The target is sirohydrochlorin cobaltochelatase from Alteromonadaceae: MKALLVVAHGSRRPQSNQEVVELAKQLAEKLSHYSQVHAAFLELVEPTIPQQIERCYQAGAKQITLYPHFLAAGTHVVNDLPRIIEQATNEHPDLTIELLPHLGGFDGLAEYISQAL

The starting design is a 68-residue minibinder: SNLTRKELIELMKEYFGDYAKDLLKDVKGKSKKEKVEILMEYVRKYAPPDFSFSDFIKIAKGLVRLNN

Co-folded model of the target and the binder:
């Protein structure tokens, strides 16, 4: 079973966090090859990234994809995700975790956005 | 809905601080795609990590609609 985590920094602005949760819901409806699609947050907001990894693993996921939903990724965020992944895969040796490029690093993003404007 | 020019500048200052004026100068005379690309570079360099996609779109719409 495969799970997808839409991961964000976490914000004191509740609308920012709600935006991430809503994106995860929409992706769950559109992506049939993931049995679980959830939001997870690095700081300030639950569920945290380690919590969601554990929940998905306990629900049967042996493969987890992390999609970092960051337009502006600081060095702390970029360094922290690999460390969290290492800790989870050390705790669960049969778990594999794939880290995708963050949103701001996706090729073609400006073209997509400009076509909608 | 669409931001007024004043509202756009205030939102840009919230996320980019003093670089908001430079962003306005850099987008002048550019195509839609170029304005979005320039905005993405400012976000990468200067925006806080919790900068929302919806605020990005509000700013992008505002920059595209400004007179060159």
């Amino acid at each position: 079973m495969k799970a997808l985590l839409v991961v964000a920094h976490g914000s004191r602005r509740p609308q920012s966090n709600q935006e991430v949760v809503e994106l995860a819901k929409q992706l769950a409806e559109k992506l049939s090859h993931y049995s679980q699609v959830h939001a997870a947050f690095l700081e300030l907001v639950e569920p945290t990234i380690p919590q969601q990894i554990e929940r998905c693993y306990q629900a049967g996921a042996k493969q987890i994809t992390l999609y970092p939903h960051f337009l502006a990724a600081g060095t702390h965020v970029v360094n922290d995700l690999p460390r969290i992944i290492e800790q989870a895969t050390n705790e669960h040796p049969d778990l594999t975790i794939e880290l995708l490029p963050h949103l701001g690093g996706f090729d073609g993003l400006a073209e997509y956005i400009s076509q909608a404007l | 809905s669409n931001l007024t020019r004043k509202e756009l500048i205030e939102l840009m200052k919230e996320y980019f601080g003093d670089y908001a004026k430079d962003l306005l100068k850099d987008v002048k005379g550019k195509s839609k795609k170029e304005k979005v690309e320039i905005l993405m570079e400012y976000v990468r360099k200067y925006a806080p990590p919790d900068f929302s996609f919806s605020d990005f779109i509000k700013i992008a719409k505002g920059l595209v609609r400004l007179n060159n």

The site on the target has a hydrophobic centre formed by L71, L103, L109, A110, I113 and L117, with E111 and S114 along one edge. On another side lie a polar loop, running from H9 to R13, and the nearby E19. The binder lays helices 3 and 4 across the hydrophobic surface, while helix 1 and the loop between helices 3 and 4 meet the polar loop. All structures here are computed, and every effect on binding is an estimate that no experiment has checked.

## Variant 1: P49R

With P49R, in the loop after helix 3, the design is predicted to bind far worse. The proline rests against target H9, and with arginine in its place the binder cannot be reliably positioned on the target. Proline restricts the backbone, so it may hold this loop in a shape that fits the site.

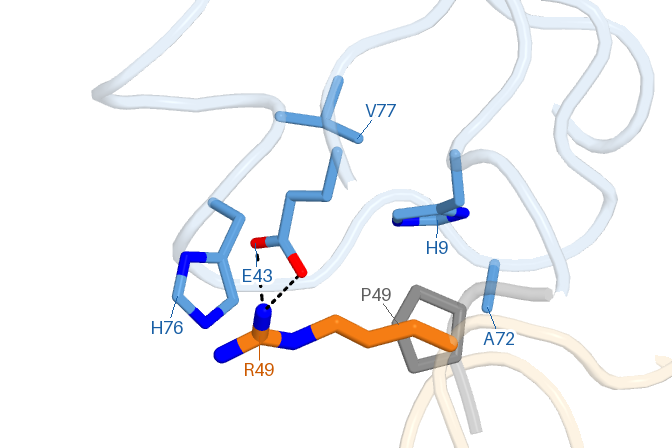
The P49R swap, with the old side chain in gray, the new one in orange and target residues, including H9, H76 and V77, in blue. Throughout, dashed lines are the polar contacts of just the one model drawn; only those that persist from model to model count as bonds in the text.

## Variant 2: M40A

M40A, in helix 3, makes the modelled interaction much weaker. Methionine reaches target L109 and A110, whereas the alanine variant finds no convincing placement. A lone methyl group is probably too short to cover this hydrophobic patch.

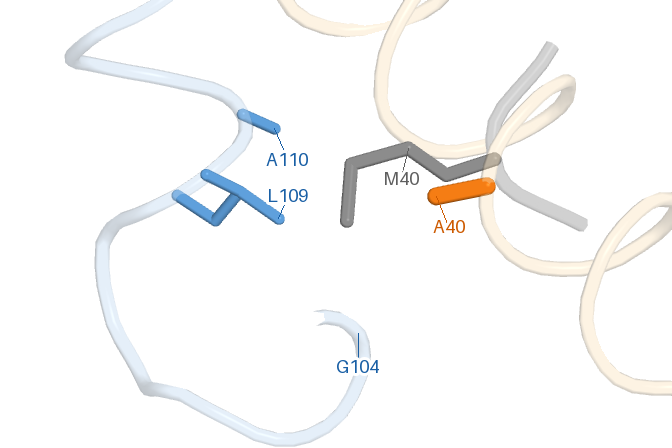
M40A beside target G104, L109 and A110.

## Variant 3: F53A

The helix 4 swap F53A is predicted to bind worse. The phenyl ring sits among target L71, L103 and I113, and removing it presumably leaves a gap there. The variant's position on the target is too uncertain to show new contacts.

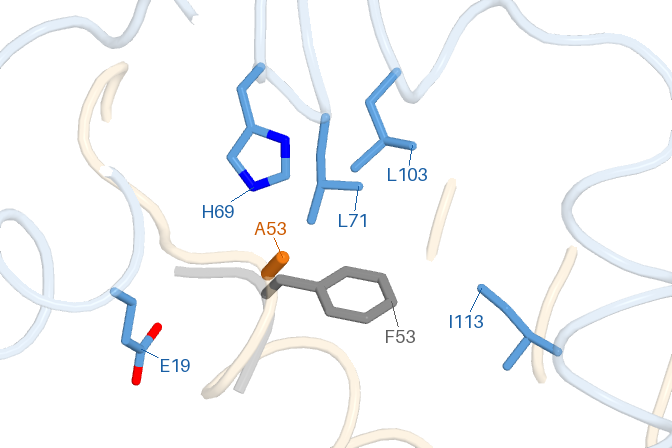
F53A with target L71, L103 and I113.

## Variant 4: K33L

K33L, in helix 3, strengthens the modelled interaction. Lysine lies against target E111 and forms a salt bridge with it. Leucine gives up the bridge but still touches E111 and adds target A110 and S114, while binder I57 gains a contact with target I113. Broader packing seems to be worth more here than an ion pair competing with water. K33L enters the parent sequence, the best design so far, on which the next swap is made.

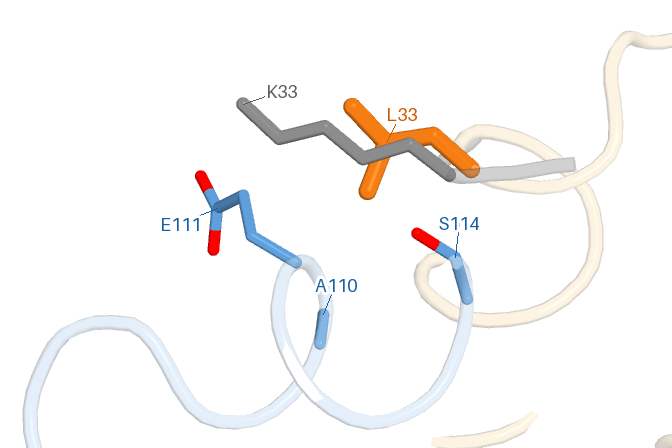
K33L next to target A110, E111 and S114.

## Variant 5: Y15W/A60W/K61W

Y15W in helix 1, together with A60W/K61W in helix 4, is predicted to bind far worse than the parent sequence. In the parent, binder Y15 leans on target R13 and hydrogen-bonds to it, while binder K61 rests on target L117 and binder A60 just grazes it. With the tryptophans, no dependable binding arrangement emerges. Crowding is plausible, but no single swap can be blamed.

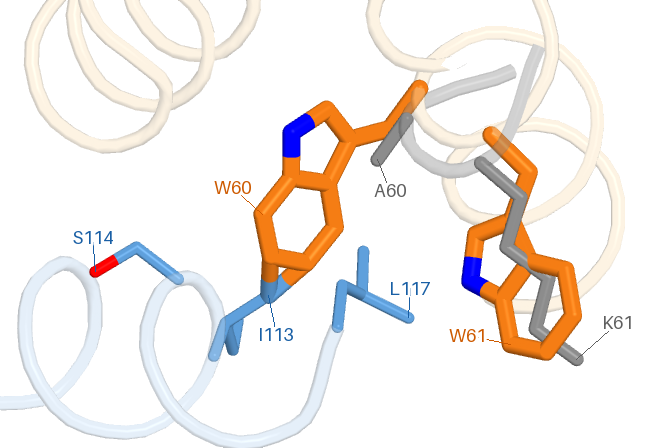
A60W and K61W near target I113, S114 and L117.

## Variant 6: V36L/M40K/A60T

With V36L/M40K in helix 3 and A60T in helix 4, the modelled interaction gets weaker. Binder L36 keeps target A110 and I113 but loses S114, and binder K40 gives up the methionine's hold on target L109 and A110. Binder T60 meets target L117 more fully than alanine does. Elsewhere, binder K32 loses its hydrogen bond to the L117 backbone, and binder L33 leaves target E111 and S114. A charge facing the hydrophobic patch is a likely cost, though its effect is not isolated.

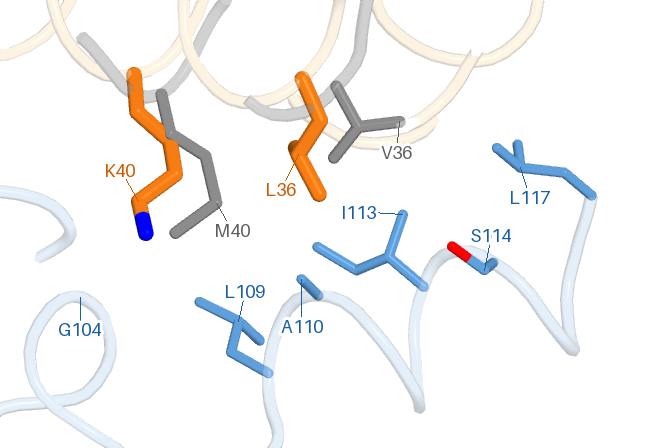
V36L and M40K facing target L109, A110, I113 and S114.

## Variant 7: P49D

The loop swap P49D is predicted to bind worse. In the current parent the proline touches target H9 and H76, and aspartate retains only H9. Binder D50 also loses its hydrogen bond and packing with target S11, and binder Y15 no longer lies against target R13. These wider losses suggest that the proline helps position its neighbours.

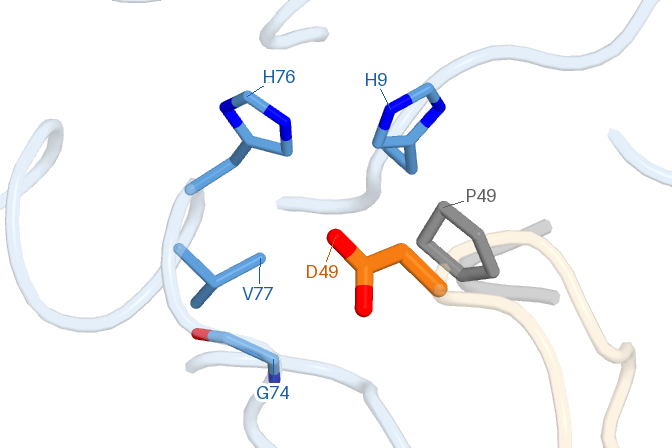
P49D with target H9, G74, H76 and V77.

## Variant 8: F53I

F53I, in helix 4, weakens the modelled interaction. Isoleucine keeps target L71 and L103 and picks up H69, but loses the ring's contact with I113. Since alanine also falls short, the pocket appears to favor the reach and flat shape of phenylalanine over hydrophobicity alone.

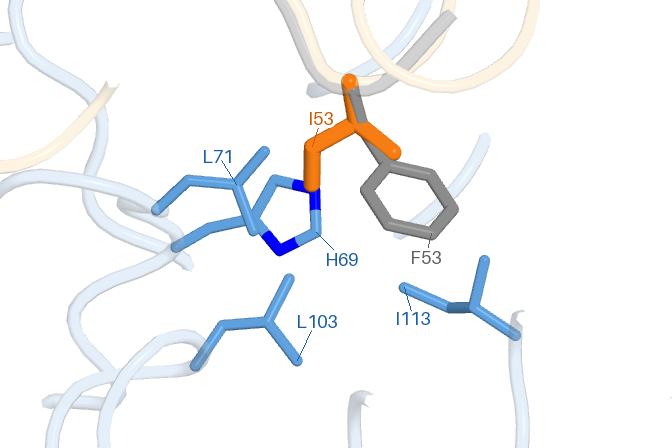
F53I among target H69, L71, L103 and I113.

## Variant 9: S54V

With S54V, also in helix 4, the design is predicted to bind worse. The serine hydrogen-bonds to target E19, while valine only rests against it. Offering methyl groups to a carboxylate in place of a hydroxyl probably explains the loss.

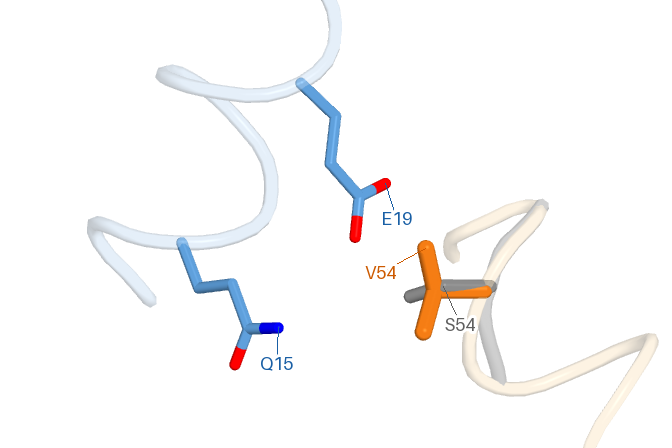
S54V beside target Q15 and E19.

## Variant 10: K21Y/L24I/K35R

K21Y/L24I in helix 2, with K35R in helix 3, makes the modelled interaction stronger. None of these positions has a consistent contact with the target before or after, so the contacts do not explain the gain. An effect on the binder's own fold is possible, and the credit cannot be divided. All three swaps join K33L in the parent sequence.

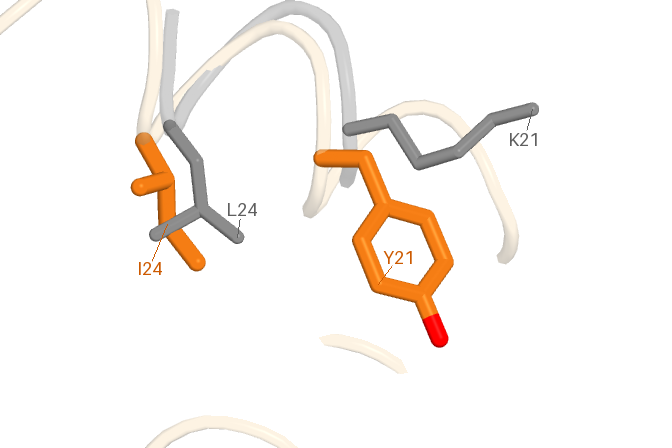
K21Y and L24I, with no target residue close enough to be drawn.

## Variant 11: F56Y

F56Y, in helix 4, is predicted to bind worse than the new parent. Either ring contacts target L71 and I113, and binder K32 even gains packing against target L117. No lost contact accounts for the result, but the added hydroxyl may be costly to bury against a nonpolar surface.

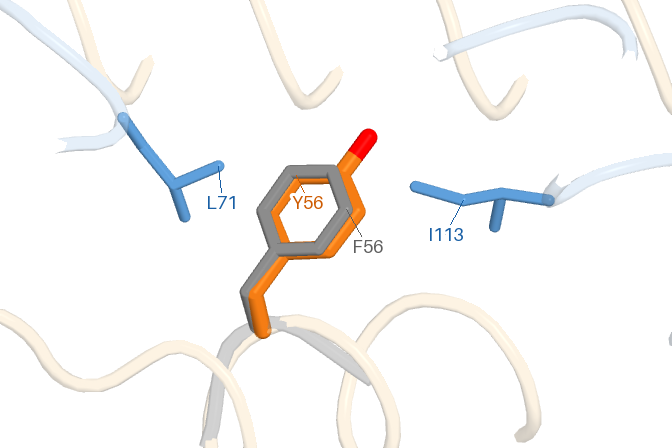
F56Y against target L71 and I113.

## Variant 12: Y15Q/I57G/A60L

With Y15Q in helix 1 and I57G/A60L in helix 4, the modelled interaction gets much weaker. The swaps remove the ring lying on target R13 and the side chain touching target I113, and add bulk near target L117. The binder's placement becomes uncertain. Glycine could also loosen the helix, but the individual effects cannot be separated.

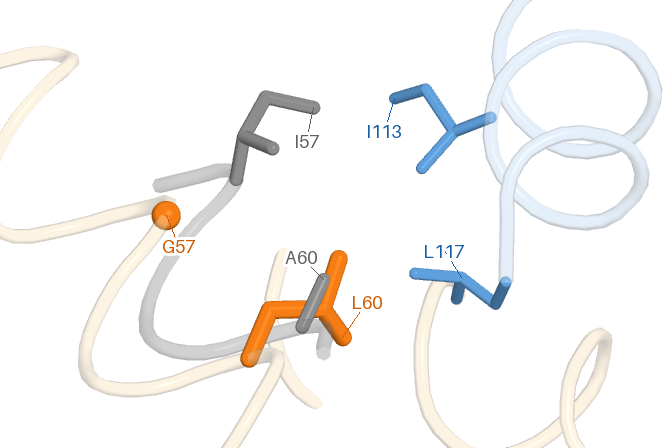
I57G and A60L near target I113 and L117.

## Variant 13: P49T

P49T, in the loop, is predicted to bind worse. Threonine keeps target H9 and adds V77, and binder K32 gains packing against target L117, so the contacts offer no explanation. With arginine, aspartate and threonine all trailing proline, its backbone constraint is the likeliest common factor.

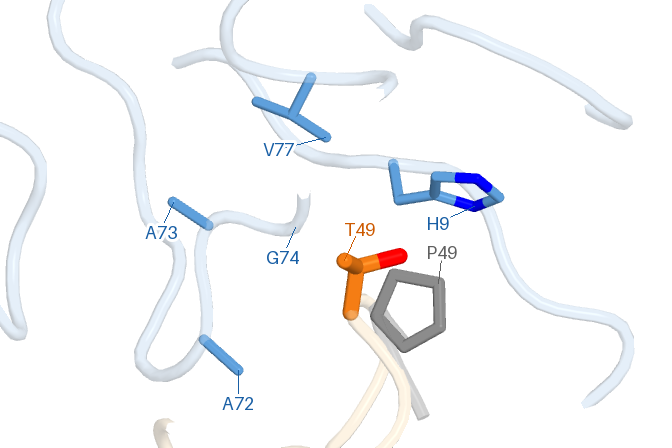
P49T with target H9, A72 and V77.

## Variant 14: Y15D

Y15D, in helix 1, greatly weakens the modelled interaction. Tyrosine offers target R13 both a ring to lie against and a hydrogen bond. Aspartate makes no lasting target contact despite its complementary charge, and binder D50 loses its hydrogen bond to target S11. The short side chain probably cannot reach the arginine from here.

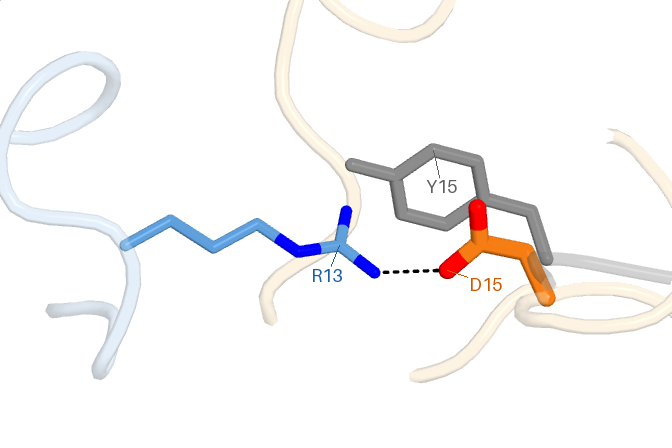
Y15D and target R13.

## Variant 15: V43T

The helix 3 swap V43T is predicted to bind better. Valine and threonine have nearly the same shape and both sit against target L71, so the contacts leave the gain unexplained. Perhaps the hydroxyl suits a partly exposed position while the remaining methyl preserves the packing. V43T is carried into the parent sequence.

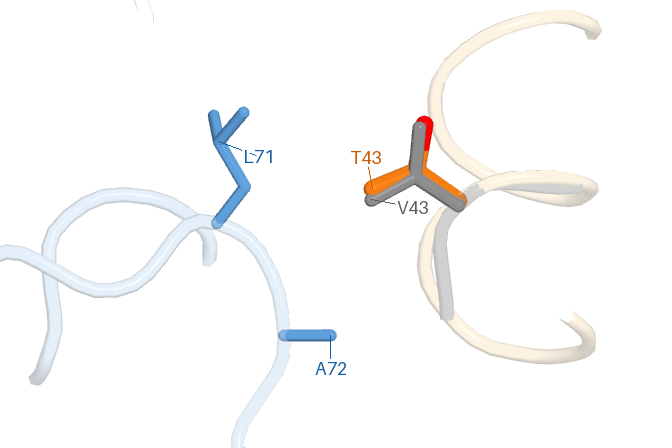
V43T beside target L71 and A72.

## Variant 16: K32R/V36R/E37F

With K32R/V36R/E37F, all in helix 3, the design is predicted to bind far worse. Binder R32 only brushes target L117, where lysine hydrogen-bonds to the backbone. Binder R36 keeps target I113 and S114 but trades A110 for L117. E37F removes a negative charge near target E111, yet the ring finds no stable partner.

Binder L33 also loses target A110, E111 and S114, although binder F53 gains target L109 and Y112. One reading is that a long, charged residue at position 36 displaces this end of the helix, but any of the swaps could contribute.

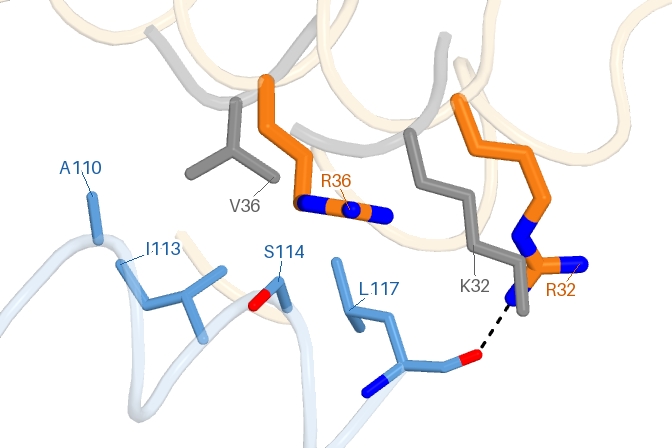
K32R and V36R facing target A110, I113, S114 and L117.

## Variant 17: F56I

F56I, in helix 4, makes the modelled interaction much weaker. Phenylalanine spans target L71 and I113, while isoleucine reaches only L71. Binder L33 loses target S114, binder K32 gains packing and a backbone hydrogen bond there, and binder Y15 gains a hydrogen bond to target R13. Those gains apparently do not replace the ring. Tyrosine keeps the span and costs less, which suggests that reach matters most here and that a fully nonpolar ring fits best.

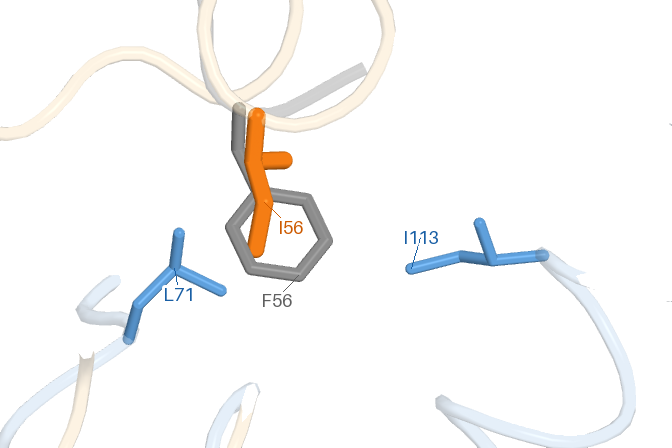
F56I against target L71 and I113.

## Variant 18: D50L

The loop swap D50L is predicted to bind far worse. Aspartate nestles against target S11, hydrogen-bonds to it and forms a salt bridge with target R13. Leucine loses all of this and merely skims target H9 and G10. Binder Y15 also loses its packing against R13, and binder S54 its backbone hydrogen bond to target E19. The carboxylate appears to anchor the polar side of the interface, which a hydrocarbon of similar size cannot do.

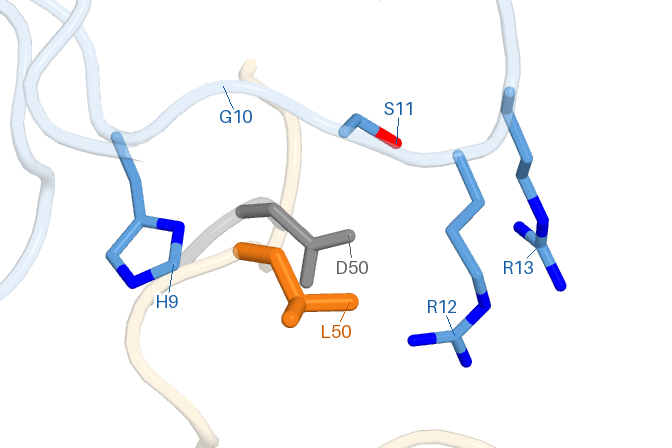
D50L beside the target loop from H9 to R13.

## The final design

The best design overall is variant 15, which carries K21Y/L24I/K33L/K35R/V43T. It is predicted to bind far better than the starting design, and its interface is modelled with confidence.

Its sequence is: SNLTRKELIELMKEYFGDYAYDLIKDVKGKSKLERVEILMEYTRKYAPPDFSFSDFIKIAKGLVRLNN

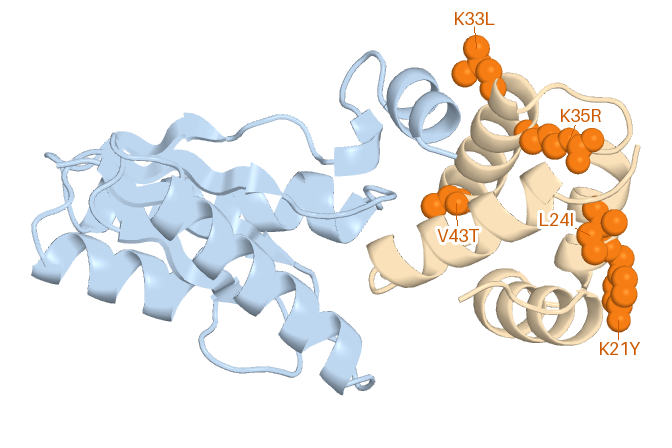
The whole final complex, with the target in pale blue, the binder in pale orange and the side chains that differ from the start as orange spheres.

## What the target wants

At the hydrophobic centre, the predictions favor phenylalanine at binder positions 53 and 56, each reaching both target L71 and I113, and a long nonpolar methionine at 40 over target L109 and A110. Binder V36 and I57 fill in around target I113, while binder K32, K61 and V64 meet target L117. Toward the edges, leucine at 33 fares better than a salt-bridging lysine, and threonine at 43 better than valine. Away from the interface, K21Y/L24I/K35R is favored as a set.

On the polar side, the predictions favor specific partners: aspartate at 50 for target S11 and R13, tyrosine at 15 against R13, and a serine hydroxyl at 54 for target E19. Binder E14 adds a salt bridge to R13, though no variant tests it. Proline is preferred at 49, beside target H9, probably for the loop shape it sets.

The changes to avoid are shrinking the central side chains at 40, 53 and 56, adding a hydroxyl to the ring at 56, replacing the loop proline, putting a short acid at 15, and making 50 or 54 hydrophobic. Combinations that put positive charge at 36 or 40, or larger side chains at 60 and 61, are also predicted to bind worse, although those swaps are never tested alone.